Mutating an antibody Fv against a UbiC transcription regulator-associated domain

A tryptophan in one of the target's helices stands out at this site, with several heavy-chain side chains gathered around its ring. The target is a UbiC transcription regulator-associated domain-containing protein from Planotetraspora silvatica, possibly just one domain of it, and the binder is an antibody Fv. Nothing here is measured at the bench: all structures and all changes in binding come from computation.

Target sequence: MQRENVFWADDDPVQRVTTYIPWTIAKGTGLLKDEVPHQYGIHGVFEDKGHTMKHIREEISARMPRAEETQHLRLPPGVPVIDVWHTSVDQDGQPYEVTRFVMRADMTGLLYDVPVE

Starting Fv: VH: DVQLQESGPSLVKPSQTLSLTCSVTGDSISDDEWSWIRKFPGNRLEYMGYVFDEETEEYNPSLKSRISITRDTSKNQYYLDLNSVTTEDTATYYCANYFLEYWGQGTLVTVSA VL: DIVLTQSPATLSVTPGNSVSLSCRASQSVHIALHWYQQKSHESPRLLIKFAYFRDSGIPSRFSGSGSGTDFTLSINSVETEDFGMYFCQQFDDSPRTFGGGTKLEIK

Computed backbone of the complex, before any changes:
């Protein structure tokens, strides 16, 4: 199953988000519709199915946009995208959700505050 | 447990429409996108497309003028229609969910005069 | 379309030995790559999701690695039930495409 959303900063689309969810998790949920309650969010749906996020993996790359991404994100010529693949891993070490973020590089950035031991 | 079963004719003549049904048991088809895939002689697999509802479907561009994938949630079935077939459409046809986690057994369709 | 090139086309192995199967993409597919097994007279079976993650019920002797353009399916200590066809499949860009397959056969 996949779920796609476009996010806006004012009148500008700034990122496209696609979430890929195994059918065994998605079945019997509202995840296939944009009607998932905001108070639960997509995270709350996974918690109701017994998946608590304990670990994430992100692959981050920069590339020139595809034609449909240029259209959907209203990208000016020469503006690259930041392409992030996020994997959510639960308490048992099982991946339960993968999210792809395609972001306008001219309007977005990534900030990480990572504790060290 | 989810099971998928393809049904339809095993022999179709050139220029006709190939029509297949996928019957899904064990859960509702409303919760996923549903795919058709075919395997040609020589082990080449081709993804044909998927359906979610009448507003959300995607077809392989190589088939776009000939293919239709539809569903009937009341019967828990979805369908493949492939128009104007030729002998090159001879293949084993599979139904599957979006991520191709669950597959039917496959049905061989031969297109010949 | 994104072309997936699998090599070798045929791989002969004695049970108990380990093998690696290659899938190379014509452009980056990031981690949007699945591996499938298809035995004779059976439907394809999902083995590895998103390049790395074994599907439920898949034995630990199967593992996946790689990202971008070069991917590997590894089978440690091949068993007799492992013989058959192996396909990679990408879903990074439309249309989704499959590799040509690797036949794993007994030596």
């Amino acid at each position: 199953m996949q779920r796609e959303n476009v996010f806006w900063a004012d009148d500008d689309p700034v990122q496209r988000v696609t979430t890929y969810i195994p059918w065994t998790i998605a079945k019997g949920t509202g995840l296939l519709k944009d009607e998932v309650p905001h108070q639960y969010g997509i995270h709350g749906v996974f918690e109701d199915k017994g998946h608590t996020m304990k670990h994430i993996r992100e692959e981050i790359s920069a590339r020139m946009p595809r034609a449909e991404e240029t259209q959907h994100l209203r990208l000016p010529p020469g503006v690259p995208v930041i392409d992030v693949w996020h994997t959510s891993v639960d308490q048992d070490g099982q991946p339960y959700e993968v999210t792809r973020f395609v972001m306008r590089a001219d309007m977005t950035g990534l900030l990480y505050d990572v504790p060290v031991e | 447990d989810v099971q998928l079963q393809e049904s339809g004719p095993s022999l179709v003549k050139p220029s006709q429409t190939l029509s297949l049904t996928c019957s899904v048991t064990g859960d509702s088809i409303s919760d996923d996108e549903w795919s058709w895939i075919r395997k040609f002689p020589g082990n080449r697999l081709e993804y044909m497309g998927y359906v979610f509802d009448e507003e959300t479907e995607e077809y392989n561009p190589s088939l776009k003028s000939r293919i239709s994938i539809t569903r009937d949630t009341s019967k828990n079935q979805y369908y493949l229609d492939l128009n104007s077939v030729t002998t090159e459409d001879t293949a084993t046809y599979y139904c599957a969910n979006y991520f191709l986690e669950y597959w039917g057994q496959g049905t061989l369709v031969t297109v010949s005069a | 379309d994104i072309v997936l090139t699998q090599s070798p086309a045929t791989l002969s192995v004695t049970p108990g030995n380990s093998v690696s199967l290659s899938c190379r993409a014509s452009q980056s597919v990031h981690i949007a790559l699945h591996w499938y097994q298809q035995k004779s007279h059976e439907s394809p079976r999902l083995l590895i999701k998103f390049a790395y993650f074994r599907d439920s019920g898949i034995p630990s002797r199967f593992s996946g690695s790689g990202s971008g353009t070069d991917f590997t399916l590894s089978i440690n200590s091949v068993e007799t039930e492992d013989f058959g066809m192996y396909f990679c499949q990408q879903f990074d860009d439309s249309p989704r495409t499959f590799g040509g397959g690797t036949k794993l056969e007994i030596k």

Residues are numbered sequentially along each chain, not by an antibody scheme. That tryptophan is target W23, and the heavy chain covers it along with nearby K27 and the target's N-terminus. The light chain lies across target strands bearing Y20, W85 and V98 and reaches target R66 and R100. Each variant is made from the baseline, the best design so far, and compared with it.

Heavy-chain D32E lengthens an acidic side chain in CDR-H1. The aspartate hydrogen-bonds to the backbone of target M1 and rests against M1 and W23. The variant ranks better and becomes the baseline. The glutamate keeps the same partners, while light-chain K49 picks up target Q94 and P95 and light-chain Y52 loses a hydrogen bond to target R57. The extra methylene may let the chains settle more comfortably, but the local contacts do not explain the gain.

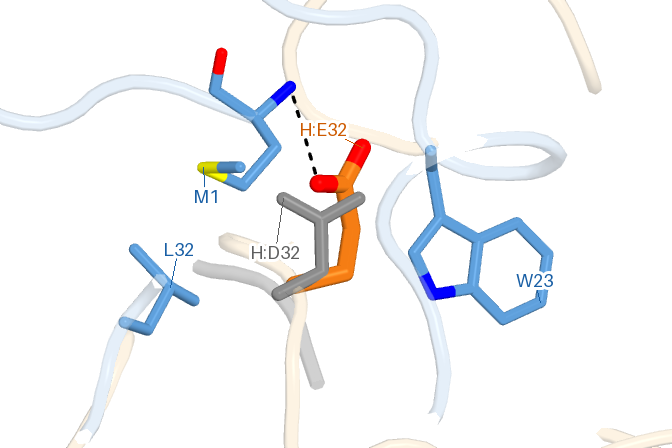
Heavy-chain D32E beside target M1, W23 and L32, with the old side chain in gray, the new one in orange and target residues in blue. Only one of the repeated predictions is pictured each time, with dashes for its possible hydrogen bonds; only those that persist from model to model count as bonds in the text.

Heavy-chain D31E makes the same exchange one position earlier, where the aspartate in this baseline touches target L32. This variant is predicted to bind more tightly, and the mutation is carried forward. E31 lies against target W23, hydrogen-bonds to the backbone of target G28 and G30, and bonds through its own backbone to target R3. Heavy-chain E33 also gains a salt bridge to target K33. The longer side chain probably brings the carboxylate within reach of the target loop's backbone.

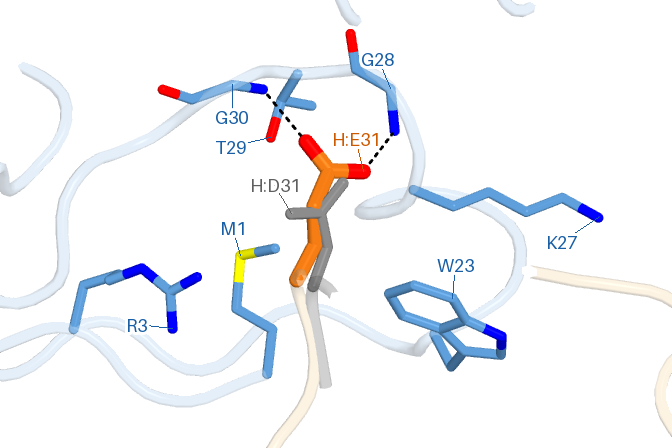
Heavy-chain D31E with target M1, R3, W23 and K27 through G30.

Heavy-chain D27G removes a CDR-H1 side chain that contacts target W23 and K27 and forms a salt bridge with the lysine. The result ranks lower, so D27 stays. Glycine only grazes those residues, and heavy-chain E31 loses its bonds to target R3 and G30. The missing charge pair is a likely cause, perhaps along with a looser loop.

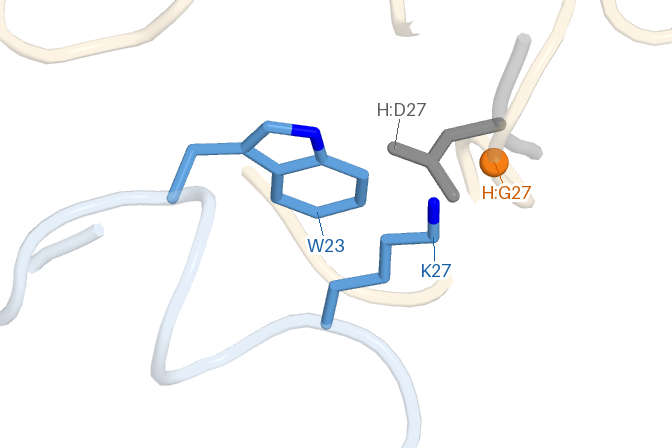
Heavy-chain D27G next to target W23 and K27.

Heavy-chain D27S puts a small, neutral polar group in place of that same salt-bridging aspartate. It is expected to be a much weaker binder and is dropped. Serine still touches target W23 but not K27. Heavy-chain E31 loses the same bonds as before, and heavy-chain E32 loses its bond to target M1. Both replacements suggest that the carboxylate helps anchor CDR-H1, though it is unclear why serine fares worse than glycine.

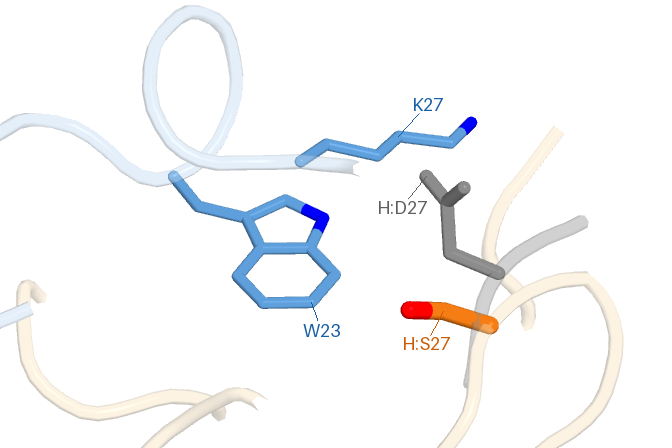
Heavy-chain D27S next to target W23 and K27.

Heavy-chain N97D and F99Y in CDR-H3 are combined with light-chain I31V in CDR-L1. In the baseline, N97 just brushes target W23, F99 sits against target Y20, and I31 against target W85. The variant ranks far worse and is set aside. Its placement on the target is too uncertain for contacts to be read. A new charge or hydroxyl could be costly in a sheltered spot, but no single mutation can be blamed.

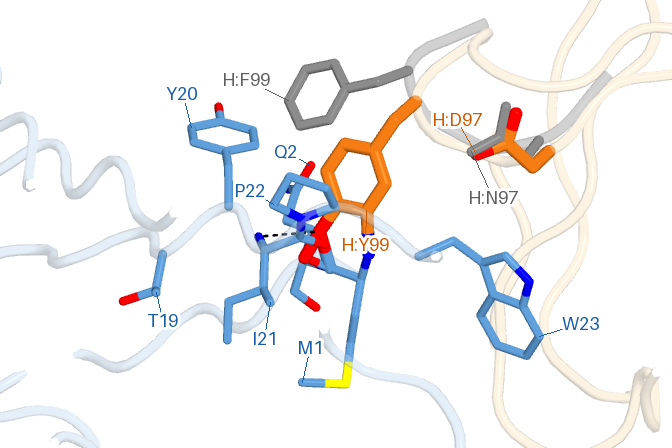
Heavy-chain F99Y and N97D with target M1, Q2 and T19 through W23.

Heavy-chain T56D and E101F come together with light-chain K49F. T56, in CDR-H2, touches target K33. E101, in CDR-H3, contacts target P22 and hydrogen-bonds to the W23 backbone, while the framework residue K49 bonds to target Q94 and touches P95. Predicted binding is much weaker, and none of these is kept. D56 forms a salt bridge with target K33 and both phenylalanines reach target P22, with F49 also retaining P95. However, the hydrogen bonds of E101 and K49 disappear, as do those of heavy-chain E31. The lost polar contacts may outweigh the new ones, although the mutations cannot be separated.

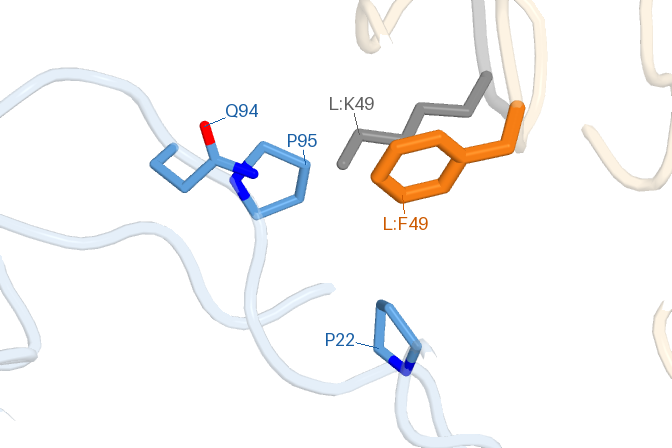
Light-chain K49F with target P22, Q94 and P95.

Heavy-chain E101V is joined by light-chain I31K and R54L. E101 meets target P22 and W23 as above, I31 leans on target W85, and R54 in CDR-L2 hydrogen-bonds through its backbone to target Q94. This combination ranks far lower, leaving the baseline unchanged. No reliable arrangement of the complex emerges. Valine, like phenylalanine, cannot supply the side-chain hydrogen bond of E101, but the other mutations could equally be responsible.

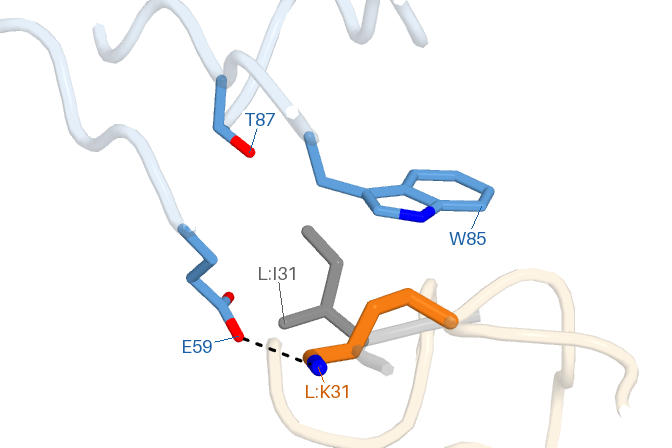
Light-chain I31K near target E59, W85 and T87.

Heavy-chain Y102N replaces a CDR-H3 ring that lies against target W23 and T24. The variant is predicted to bind much more weakly, and the tyrosine is retained. Asparagine makes no lasting contact with the target, and heavy-chain E31 and E32 lose hydrogen bonds. A small amide probably cannot cover the tryptophan as an aromatic ring does, and the loss seems to spread into CDR-H1.

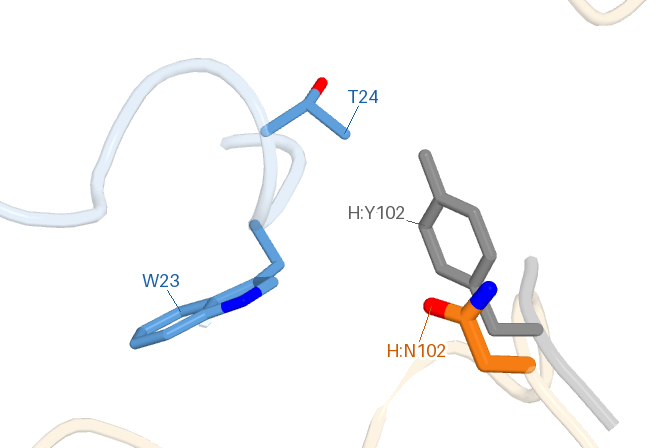
Heavy-chain Y102N beside target W23 and T24.

Light-chain D92W exchanges an acid for a large aromatic in CDR-L3. D92 forms salt bridges with target R66 and R100 and also hydrogen-bonds to them through its backbone. The variant ranks worse and is not adopted. The tryptophan stacks against target W85 and R100, but those polar links are gone, and light-chain D93 no longer rests against target R66. This arginine-rich patch appears to value negative charge above added surface.

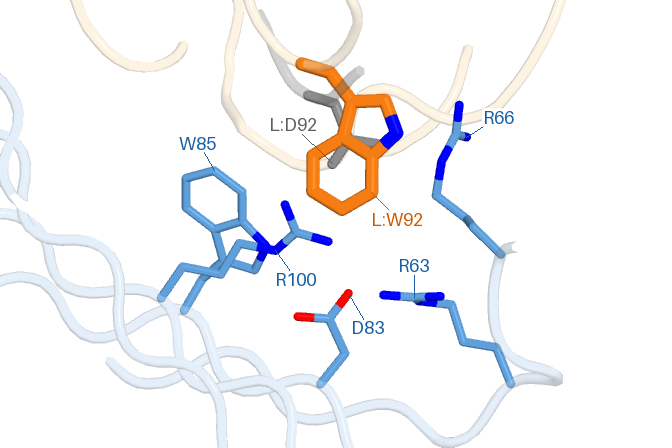
Light-chain D92W among target R63, R66, D83, W85 and R100.

Light-chain F50L trades a ring for a branched aliphatic group in CDR-L2, where the phenylalanine touches target V98. The ranking is essentially unchanged, so the baseline keeps F50. Leucine contacts both target V98 and P95, while light-chain S67 loses a hydrogen bond to target E59. Either nonpolar side chain seems adequate for this surface.

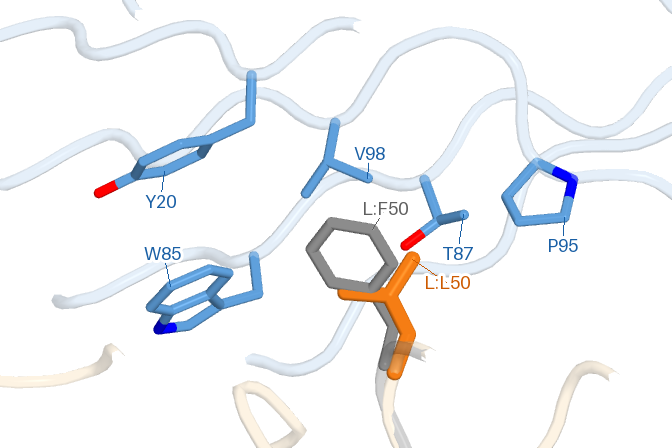
Light-chain F50L with target Y20, W85, T87, P95 and V98.

Heavy-chain Y102N and light-chain F50L are now combined with light-chain Y52V. Y102 covers target W23 and T24, F50 meets target V98, and Y52 in CDR-L2 lies along target R57. The variant is expected to be a far weaker binder and is discarded. The model cannot place it on the target with any certainty. Y102N is very costly alone and could account for this, so little is learned about Y52V.

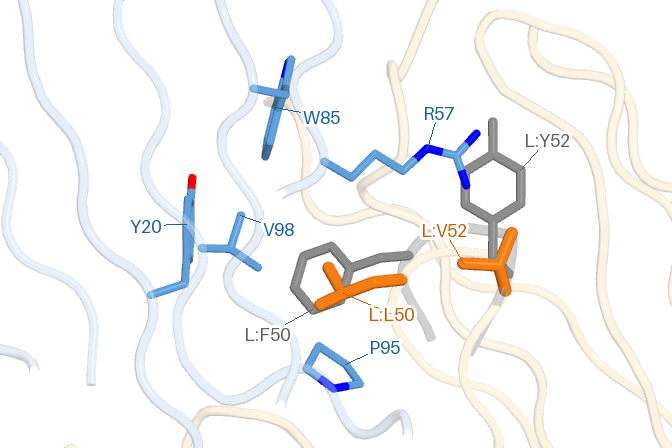
Light-chain F50L and Y52V with target Y20, R57, W85, P95 and V98.

Heavy-chain F99L is combined with light-chain F50L and F53Y. F99 contacts target Y20, F50 contacts target V98, and F53 in CDR-L2 spans target T87, V89 and P95. This variant ranks far higher, and all three mutations enter the baseline. L99 and Y53 keep their predecessors' partners, L50 adds target P95, and heavy-chain V2 regains contact with target W23. Since F50L alone is neutral, the gain presumably involves F99L, F53Y or the combination. Smaller side chains might allow a closer fit, but the contacts change too little to show why the effect is so large.

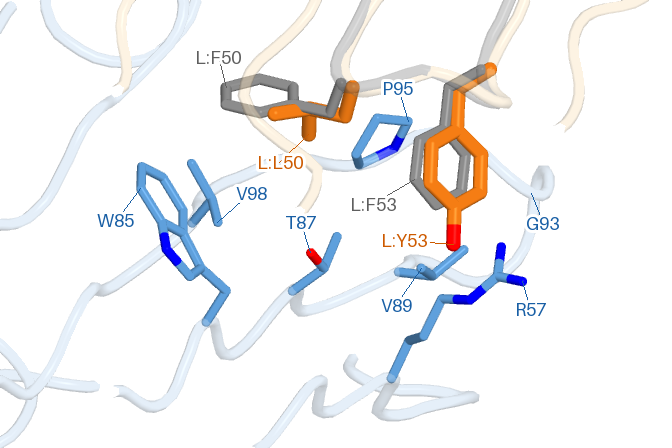
Light-chain F53Y and F50L with target R57, W85, T87, V89, G93, P95 and V98.

Heavy-chain E32D restores the starting residue at a position where glutamate bonds to the target M1 backbone and touches M1 and W23. The variant is predicted to bind far more weakly, so E32 stays. Aspartate keeps those contacts, yet heavy-chain D27 loses a hydrogen bond to target W23, and heavy-chain E31 loses its bond to target R3. Glutamate is thus preferred in both backgrounds, possibly because its length lets the neighboring residues line up with their partners.

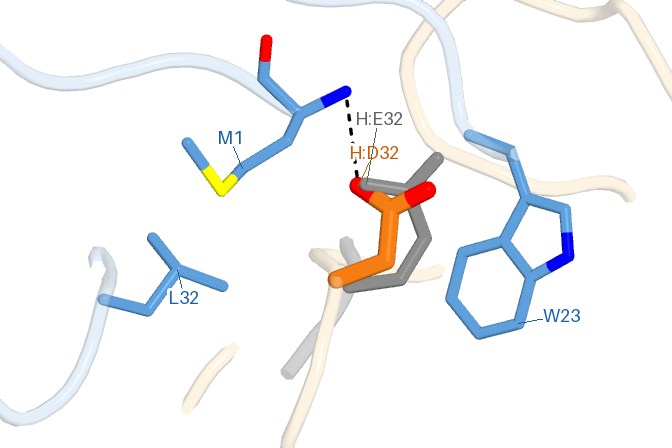
Heavy-chain E32D beside target M1, W23 and L32.

Heavy-chain E33T and Y50H are tried with light-chain H30V. E33, in CDR-H1, bonds to the target Q2 backbone and forms salt bridges with target R3 and K33, whereas Y50 in CDR-H2 only skims target Q2. H30, in CDR-L1, touches target E59 and W85 and hydrogen-bonds to S61 and D83. The variant ranks much worse and is not kept. Neither T33 nor H50 holds on to the target, and V30 still touches target E59 and W85 but loses the hydrogen bonds. Removing polar anchors from both chains is a plausible cause, though their shares are unknown.

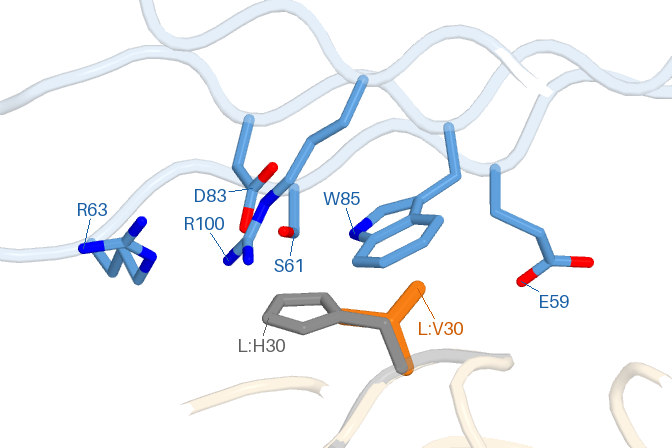
Light-chain H30V with target E59, S61, R63, D83, W85 and R100.

Light-chain I31T places a smaller, more polar side chain where isoleucine rests on target W85. The variant ranks about level with the baseline, which keeps I31. Threonine still contacts target W85, although light-chain Y53 loses target T87. Being branched like isoleucine, it may offer the ring enough of the same surface.

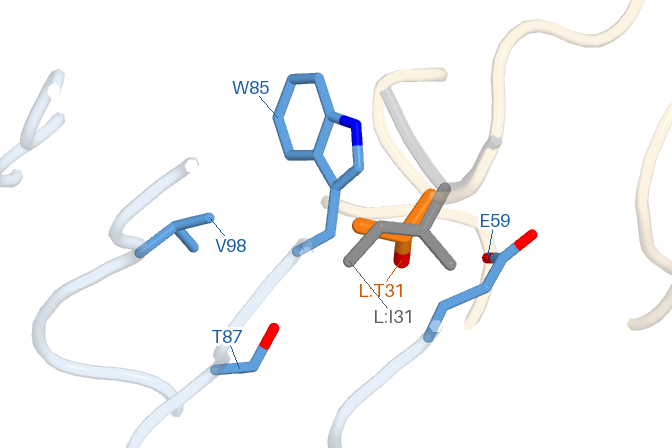
Light-chain I31T near target E59, W85, T87 and V98.

The best design overall carries heavy-chain D31E, D32E and F99L with light-chain F50L and F53Y. It ranks far better than the start, and its interface is modelled with confidence.

Final Fv: VH: DVQLQESGPSLVKPSQTLSLTCSVTGDSISEEEWSWIRKFPGNRLEYMGYVFDEETEEYNPSLKSRISITRDTSKNQYYLDLNSVTTEDTATYYCANYLLEYWGQGTLVTVSA VL: DIVLTQSPATLSVTPGNSVSLSCRASQSVHIALHWYQQKSHESPRLLIKLAYYRDSGIPSRFSGSGSGTDFTLSINSVETEDFGMYFCQQFDDSPRTFGGGTKLEIK

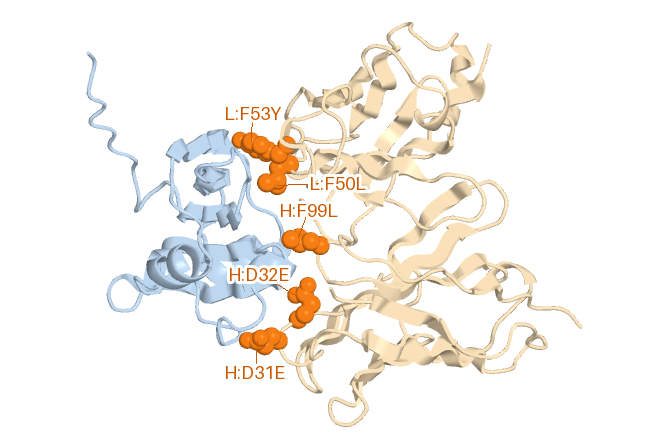
The whole final complex, with the target in pale blue, the binder in pale orange and the side chains that differ from the start as orange spheres.

The predictions favor a binder that surrounds target W23 and pairs acids with the target's basic residues. On the heavy chain, that means an aromatic ring at 102, aspartate at 27 facing target K27, and glutamate rather than aspartate at 31 and 32, toward the target's loop and N-terminus. On the light chain, it means aspartate at 92 for target R66 and R100. Heavy-chain E33 and E101 and light-chain H30 and K49 also look worth keeping, though they are changed only alongside other mutations.

The contacts with the target's strands appear more forgiving. Light-chain 50 accepts phenylalanine or leucine, light-chain 31 accepts isoleucine or threonine, and heavy-chain L99 with light-chain L50 and Y53 is favored as a set. The predictions argue against shortening or neutralizing the CDR-H1 acids, uncovering target W23, and giving up salt bridges or hydrogen bonds for hydrophobic bulk.